Q: The target is a Roadblock/LAMTOR2 domain-containing protein from Comamonadaceae: MLSPEEQSQARSVLRAFRASSDAIELTAWVSFDGFVLASATQNHVNADRIGAMCASLLALSRRAAKEVEMGVLKQVILGGDQGIMLLVEAGPGRALMLSAESGANLGRILLDARKAAKALEAIGTSGSA

The starting binder is a nanobody: EVQLVESGGGVVQPGGSLRLSCAASGFTLYKSSMSWVRQAPGKGPEWVSWIARGGDATFYADSVKGRFTISRDNSKNTLYLQMNSLRPEDTALYYCARDLDDDYKVRFEYSSQGTLVTVSS

The two are predicted to dock like this:
């Protein structure tokens, strides 16, 4: 789907976003179809598993949002006792996924995540018409 | 050949300002994502800031947010770091770097020298 140049650009965004906060451990740009388009992490992760998990969460969350008339799904937030996970819209049919340690400043992370998502979306609209 | 030359370092008092420059030369295309990295005496390298290849997105390390501004002059393919409200802990050798992407971990393509910033009273 992404060209090698687009993948390189996306990884650069994801690495810089991850580096902008000590709490962020993994960042990835994922499709609603379950593909990891690009990722940045301090540890190895299984891309197929992460992609499939994100796709399932997005699909269920979009269905839930429709059922209770919340409008268009903008983000998914999962809070656990050891950390958080966010999925944020990052272009048509795509989302930015991130994980962060417990105690992270969620408000600041959301602001930066929206900036990263906008930068990723710009890559996916190469040339835009 | 790609060359990166930093300048603008010096000695400044706490609270002062400096503007670092990084002149890039090499291939015909200068649309690379760029970073500033610093290394304080006795410390490992610390990433400071990043700017997208189009200049439309920036990120900063927590330690410098609100005080430093990365920018790019498209006519000269020159990278800048405006440093305000400088603190003694900002004392370091500053490098500009091209963000390399390959199958390995993040690597920076860096200049040979850097520019020294010393913040002391």
């Amino acid at each position: 789907m992404l060209s090698p140049e687009e993948q390189s650009q996306a990884r650069s965004v994801l690495r810089a976003f991850r580096a902008s906060s000590d709490a962020i451990e993994l960042t990835a740009w994922v499709s609603f179809d379950g593909f990891v388009l690009a990722s940045a992490t301090q540890n190895h992760v299984n891309a197929d598993r992460i992609g499939a998990m994100c796709a399932s969460l997005l699909a269920l969350s979009r269905r839930a949002a429709k059922e209770v008339e919340m409008g268009v799904l903008k983000q998914v937030i999962l809070g656990g006792d050891q950390g958080i996970m966010l999925l944020v819209e990052a272009g048509p049919g795509r989302a930015l996924m991130l994980s962060a340690e417990s105690g992270a400043n969620l408000g600041r992370i959301l602001l930066d995540a929206r900036k990263a998502a906008k930068a990723l979306e710009a890559i996916g609209t190469s040339g835009s018409a | 050949e790609v060359q990166l030359v930093e300048s603008g370092g010096g000695v400044v008092q706490p609270g002062g300002s400096l503007r670092l420059s990084c002149a890039a030369s090499g291939f015909t295309l200068y649309k690379s994502s760029m970073s500033w990295v610093r290394q304080a005496p006795g410390k490992g390298p610390e990433w400071v800031s990043w700017i997208a290849r189009g200049g439309d997105a920036t990120f900063y390390a927590d330690s410098v947010k609100g005080r430093f501004t990365i920018s790019r002059d498209n006519s000269k393919n020159t990278l800048y770091l405006q440093m305000n409200s400088l603190r003694p802990e900002d004392t370091a050798l500053y490098y500009c770097a091209r963000d390399l992407d390959d199958d390995y971990k993040v690597r920076f393509e860096y200049s040979s020298q850097g520019t020294l910033v010393t913040v002391s009273s």

Where does it sit?

A: Mainly along the target helix running through S8 to S20, reaching across to helical residues D112, K115 and A116. Binder W50 and F59 lie around target A16, while binder D99 and D101 form salt bridges with target R15. Numbering is sequential along each chain, not an antibody scheme. All structures and outcomes here are computed predictions, not measurements.

Q: Calling the best design so far the parent, what does the binder variant R53Y/F59P do?

A: It scores far below the parent. R53, in CDR2, loses the charge that pairs with target E5. F59, just past that loop, loses the ring covering target A16, F17, S20, K115 and A116, and proline may also distort the strand. The model cannot place this variant reliably, so its contacts are unknown.

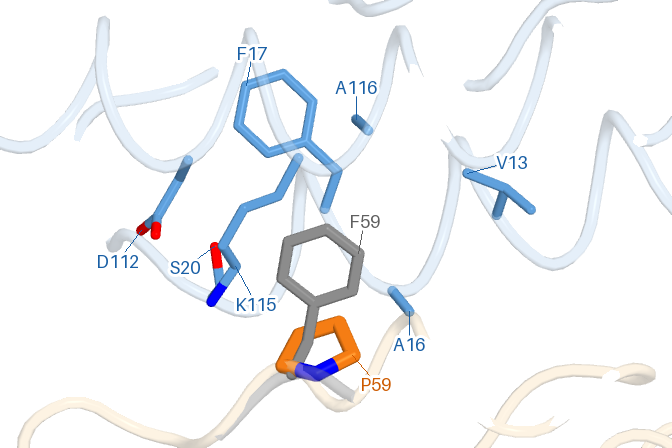
F59P is overlaid on the parent's pose near target A16 and F17, with the old side chain gray, the new orange and target residues blue. These views use one predicted model apiece and draw its polar contacts as dashes; the text counts only contacts that most of the models share.

Q: What about F59W/D101T?

A: The calculation strongly disfavors it and finds no dependable pose. Tryptophan stays aromatic but may be too bulky for the space F59 fills. In CDR3, threonine removes the charge D101 offers target R11 and R15. Either mutation could be responsible.

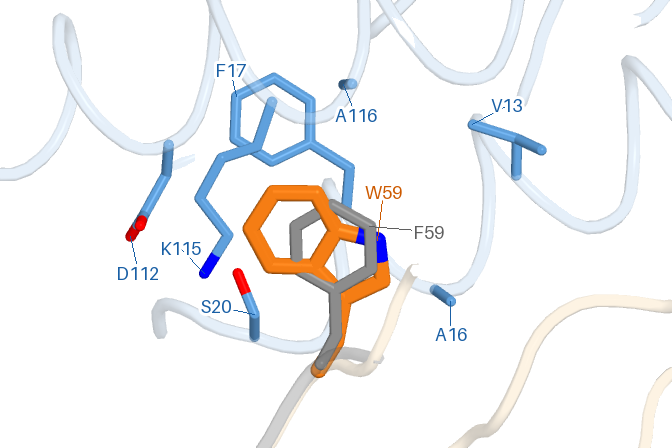
F59W appears beside target A16, F17 and K115.

Q: And W50L/F59S?

A: It is far less likely to bind, by the model, and its placement is uncertain. W50, at the edge of CDR2, hydrogen-bonds to target S12 and rests against S12, V13 and A16. Replacing both rings probably strips away much of the nonpolar contact.

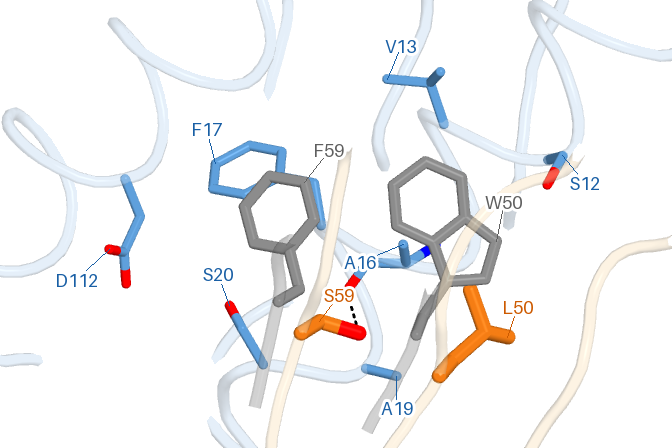
W50L and F59S are shown with target S12, A16 and F17.

Q: How does K31S/Y104D fare?

A: It scores above the parent, and both mutations carry forward. Position 31, in CDR1, has no stable target contact before or after. Y104 in CDR3 has none either, but D104 forms a salt bridge with target R11. That pairing plausibly explains the gain, though K31S may contribute.

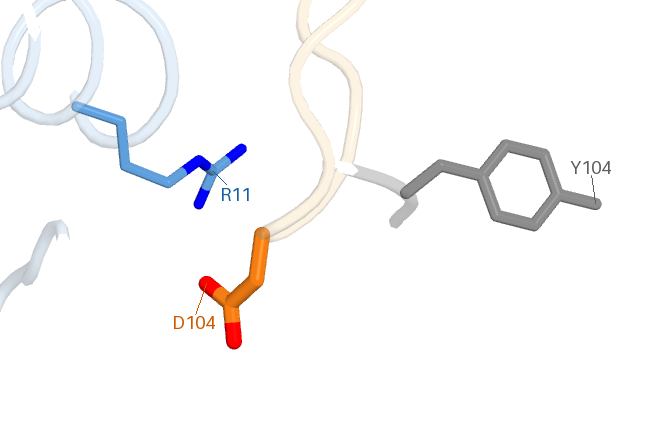
Y104D is shown near target R11, with the old binder overlaid on the new pose.

Q: What happens with R53K/F59K?

A: It falls far below the new parent, with no reliable pose. Lysine keeps the positive charge that R53 presents to target E5. At 59, however, it puts a flexible, charged chain where a ring covers a largely nonpolar patch, which seems the costlier change.

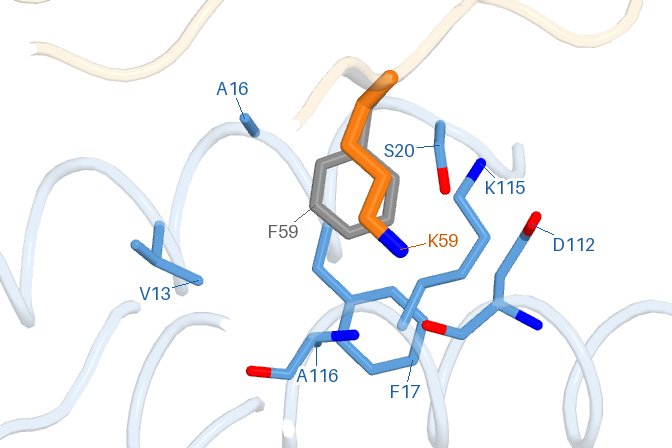
F59K is overlaid on the parent's pose beside target F17, D112 and K115.

Q: And W50N/F59V?

A: The calculation strongly disfavors it, and no clear arrangement emerges. Asparagine can hydrogen-bond and valine is hydrophobic, but both probably lack the reach and surface that the rings bring to target S12, A16 and F17.

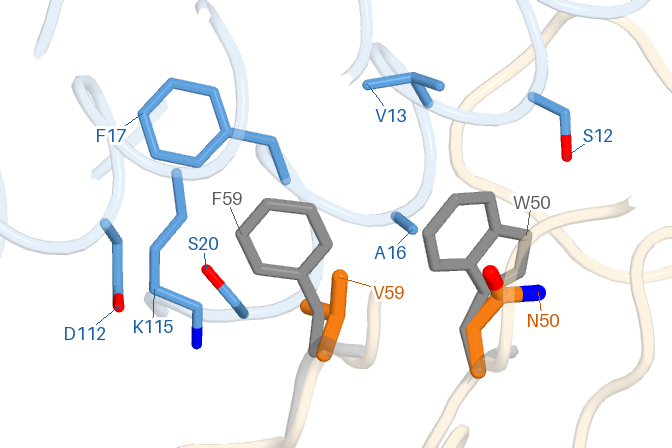
W50N and F59V are overlaid on the parent's pose near target S12, A16 and F17.

Q: What does R53N/D102Y do?

A: It scores about level with the parent, which stays. N53 gives up the salt bridge to target E5 and only grazes Q9, and binder S33 loses its hydrogen bond to target S12. In CDR3, D102 brushes target R11, while Y102 brushes R11 and R15. The E5 pairing therefore looks dispensable, unless the tyrosine compensates.

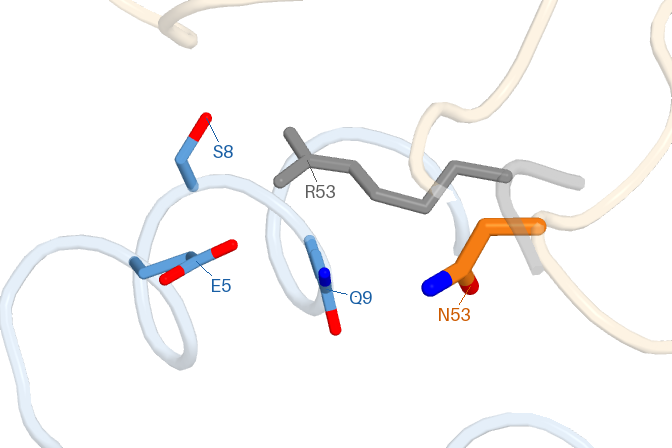
R53N appears with target E5, S8 and Q9.

Q: How about W50L/D104K?

A: It is much less likely to bind, by the model. Leucine still touches target S12 and A16 but loses V13 and the S12 hydrogen bond. K104 loses the salt bridge to target R11, which may now repel it. Nearby contacts shift too: binder S33 hydrogen-bonds to target Q9 instead of S12, and binder F59 trades target K115 for V13.

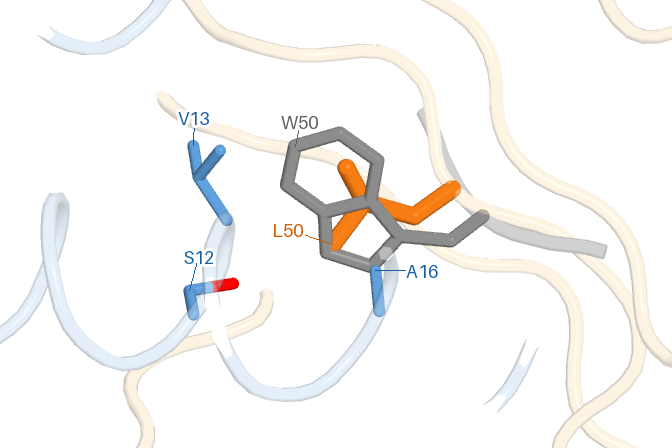
W50L is shown against target S12, V13 and A16.

Q: And W50L/V106Q?

A: This also scores far below the parent. Q106 in CDR3 lies against target R15 as valine does, whereas L50 retains only target A16. Binder W50's and S33's hydrogen bonds to target S12 both disappear. Small gains elsewhere, including a hydrogen bond from binder R53 to target Q9, apparently cannot make up for that.

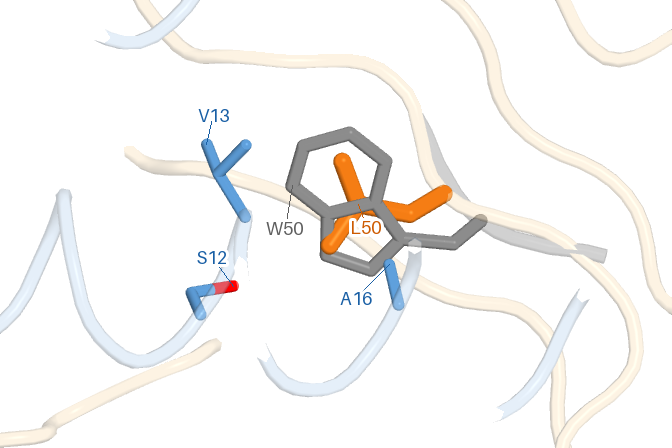
Target S12, V13 and A16 are drawn around W50L.

Q: What about F59I/D104Y?

A: It is strongly disfavored by the calculation and cannot be placed with confidence. Restoring tyrosine at 104 removes the acid that pairs with target R11. Isoleucine keeps 59 hydrophobic, but its branched shape may fit between the target helices less well than a flat ring.

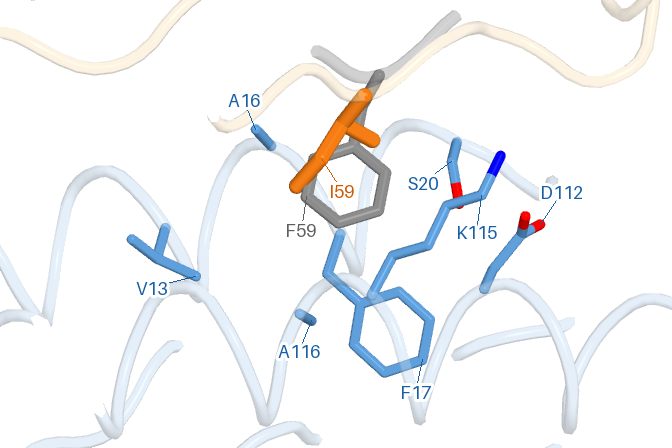
F59I appears near target A16, F17 and A116.

Q: How does W50M/D103Y compare?

A: It scores far below the parent. Methionine touches target S12 and A16 but misses V13 and lacks tryptophan's hydrogen-bond donor. In CDR3, D103's backbone hydrogen bond with target R11 gives way to a glancing contact between Y103 and target R15. Binder F59 also loses target S20 and K115, so the cost may be shared.

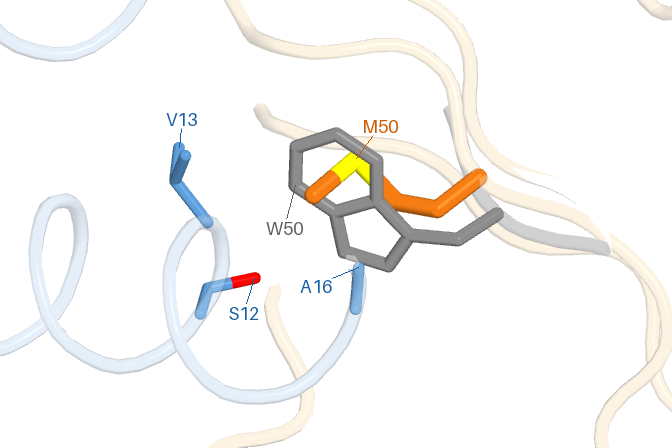
W50M is shown with target S12, V13 and A16.

Q: And W50M/D102W?

A: It is less likely to bind, by the model, though the drop is smaller. Here M50 keeps target V13 and A16, but neither it nor binder S33 hydrogen-bonds to target S12. W102 finds no lasting contact where D102 brushes target R11. These contacts do not clearly explain the milder loss.

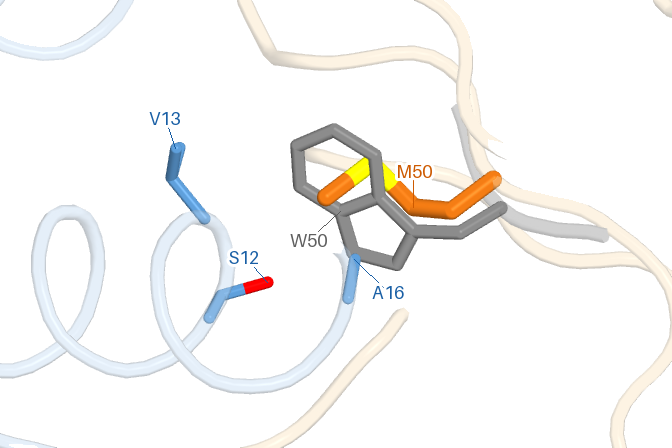
Target S12, V13 and A16 are drawn beside W50M.

Q: What does F59H/D99Q do?

A: The calculation strongly disfavors it, leaving the pose unresolved. D99 in CDR3 hydrogen-bonds to target S12 and forms a salt bridge with R15, which neutral glutamine cannot reproduce. Histidine keeps a ring at 59, but a smaller, more polar one. Both changes could hurt.

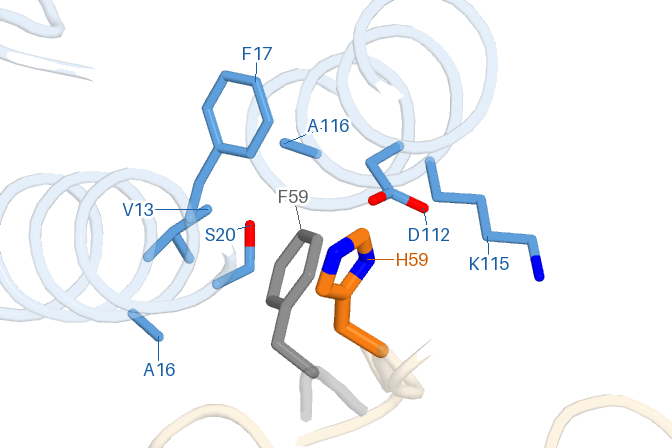
F59H appears with target A16, F17 and S20.

Q: And R53N/F59E?

A: It scores far below the parent, without a trustworthy pose. Since R53N is tolerated alongside D102Y, suspicion falls on F59E. Glutamate would bring a negative charge onto the nonpolar patch, close to acidic target D112.

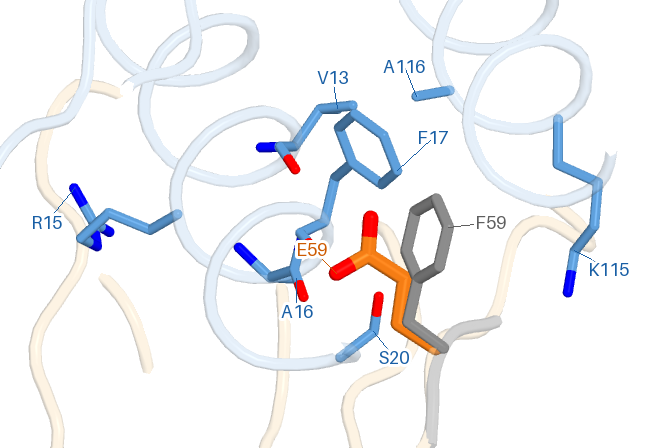
F59E is overlaid on the parent's pose near target A16, F17 and K115.

Q: What happens with A57I/L100I?

A: It is more likely to bind, by the model, and becomes the parent. A57 in CDR2 hardly reaches target A119, whereas isoleucine settles against K115, K118 and A119. Lysine stems and alanine offer nonpolar surface, so this packing probably drives the gain, although it is not tested alone. Position 100 in CDR3 makes no stable contact either way. The gain comes despite losing binder R53's salt bridge to target E5 and binder D103's backbone hydrogen bond with target R11.

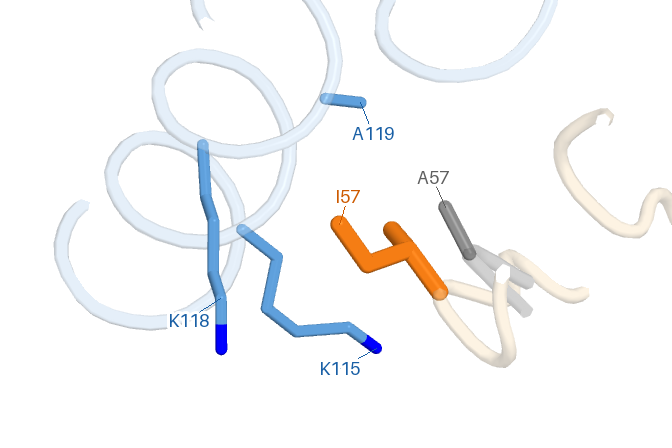
A57I is shown beside target K115, K118 and A119.

Q: How about R53Y/F59V?

A: It is strongly disfavored by the calculation, with no reliable placement. In this parent, R53 hydrogen-bonds to target Q9, and tyrosine may disturb that. Valine at 59 is probably too short to span from target F17 to A116.

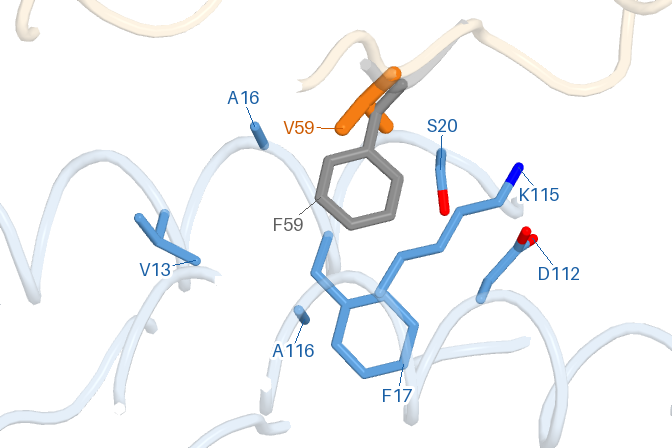
F59V appears near target F17, K115 and A116.

Q: And S32Y/D103E?

A: It scores about the same, so the parent is kept. Neither serine nor tyrosine at 32, in CDR1, steadily engages the target. D103 only skims target R11 and E103 makes no lasting contact, so little changes at the interface.

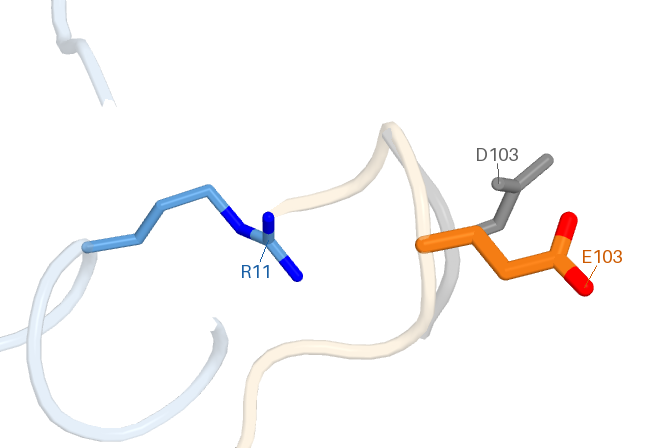
D103E is shown with target R11.

Q: What does D101T/D103K do?

A: The calculation favors it, and both mutations are kept. D101 touches target S8 and forms salt bridges with R11 and R15. T101 instead makes a backbone hydrogen bond with target S8 and rests against R11, while K103 turns a faint contact with R11 into a backbone hydrogen bond. Perhaps this acid-rich loop settles better with less internal repulsion, but neither mutation can be credited alone. The result also suggests that tryptophan is the larger problem in F59W/D101T, although the parents differ.

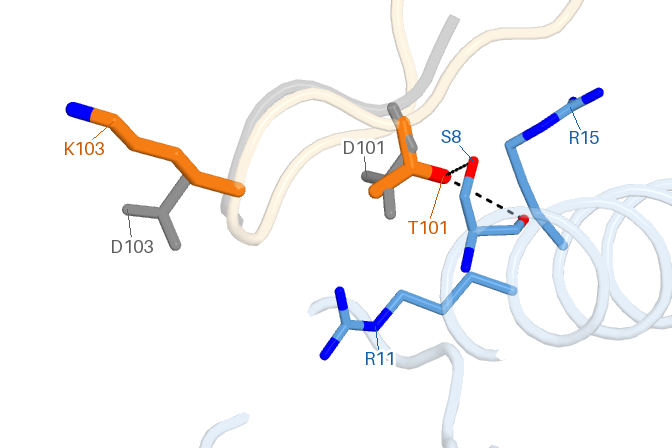
D101T and D103K appear with target S8, R11 and R15.

Q: Which design is best overall?

A: The one carrying K31S/A57I/L100I/D101T/D103K/Y104D: EVQLVESGGGVVQPGGSLRLSCAASGFTLYSSSMSWVRQAPGKGPEWVSWIARGGDITFYADSVKGRFTISRDNSKNTLYLQMNSLRPEDTALYYCARDITDKDKVRFEYSSQGTLVTVSS

By the model, it is far more likely to bind than the starting nanobody, and its interface is confidently predicted.

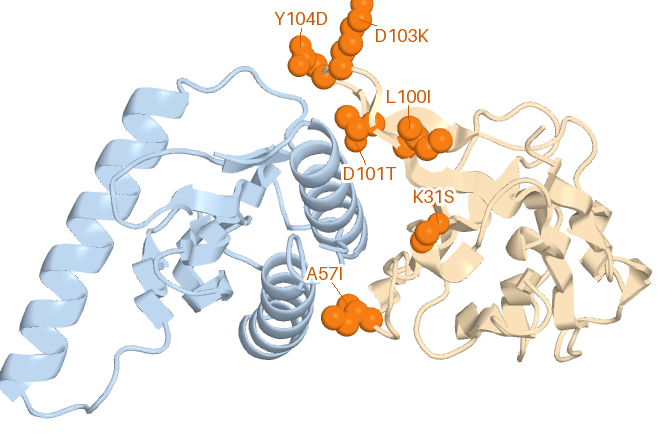
The whole complex shows the target in pale blue and the binder in pale orange, with side chains that differ from the start as orange spheres.

Q: What does this target want from a binder?

A: The predictions favor an aromatic core around target A16, with binder W50 hydrogen-bonding to target S12 and binder F59 spanning the helices. Beside it, they favor a larger hydrophobic side chain at 57, such as isoleucine, reaching target K115, K118 and A119. Binder W47 and K65 add packing and a salt bridge to target D112, respectively, though neither is varied.

In CDR3, the favored design keeps D99 paired with target R15 and V106 against it, while T101 and K103 make backbone hydrogen bonds. More acid is not automatically better, and even D104's salt bridge is absent from the final interface. Positions 32, 53 and 102 appear more tolerant.

Above all, the predictions argue against replacing W50 or F59. Neither is mutated alone, but every variant that changes either scores below its parent, even with a hydrophobic or aromatic substitute.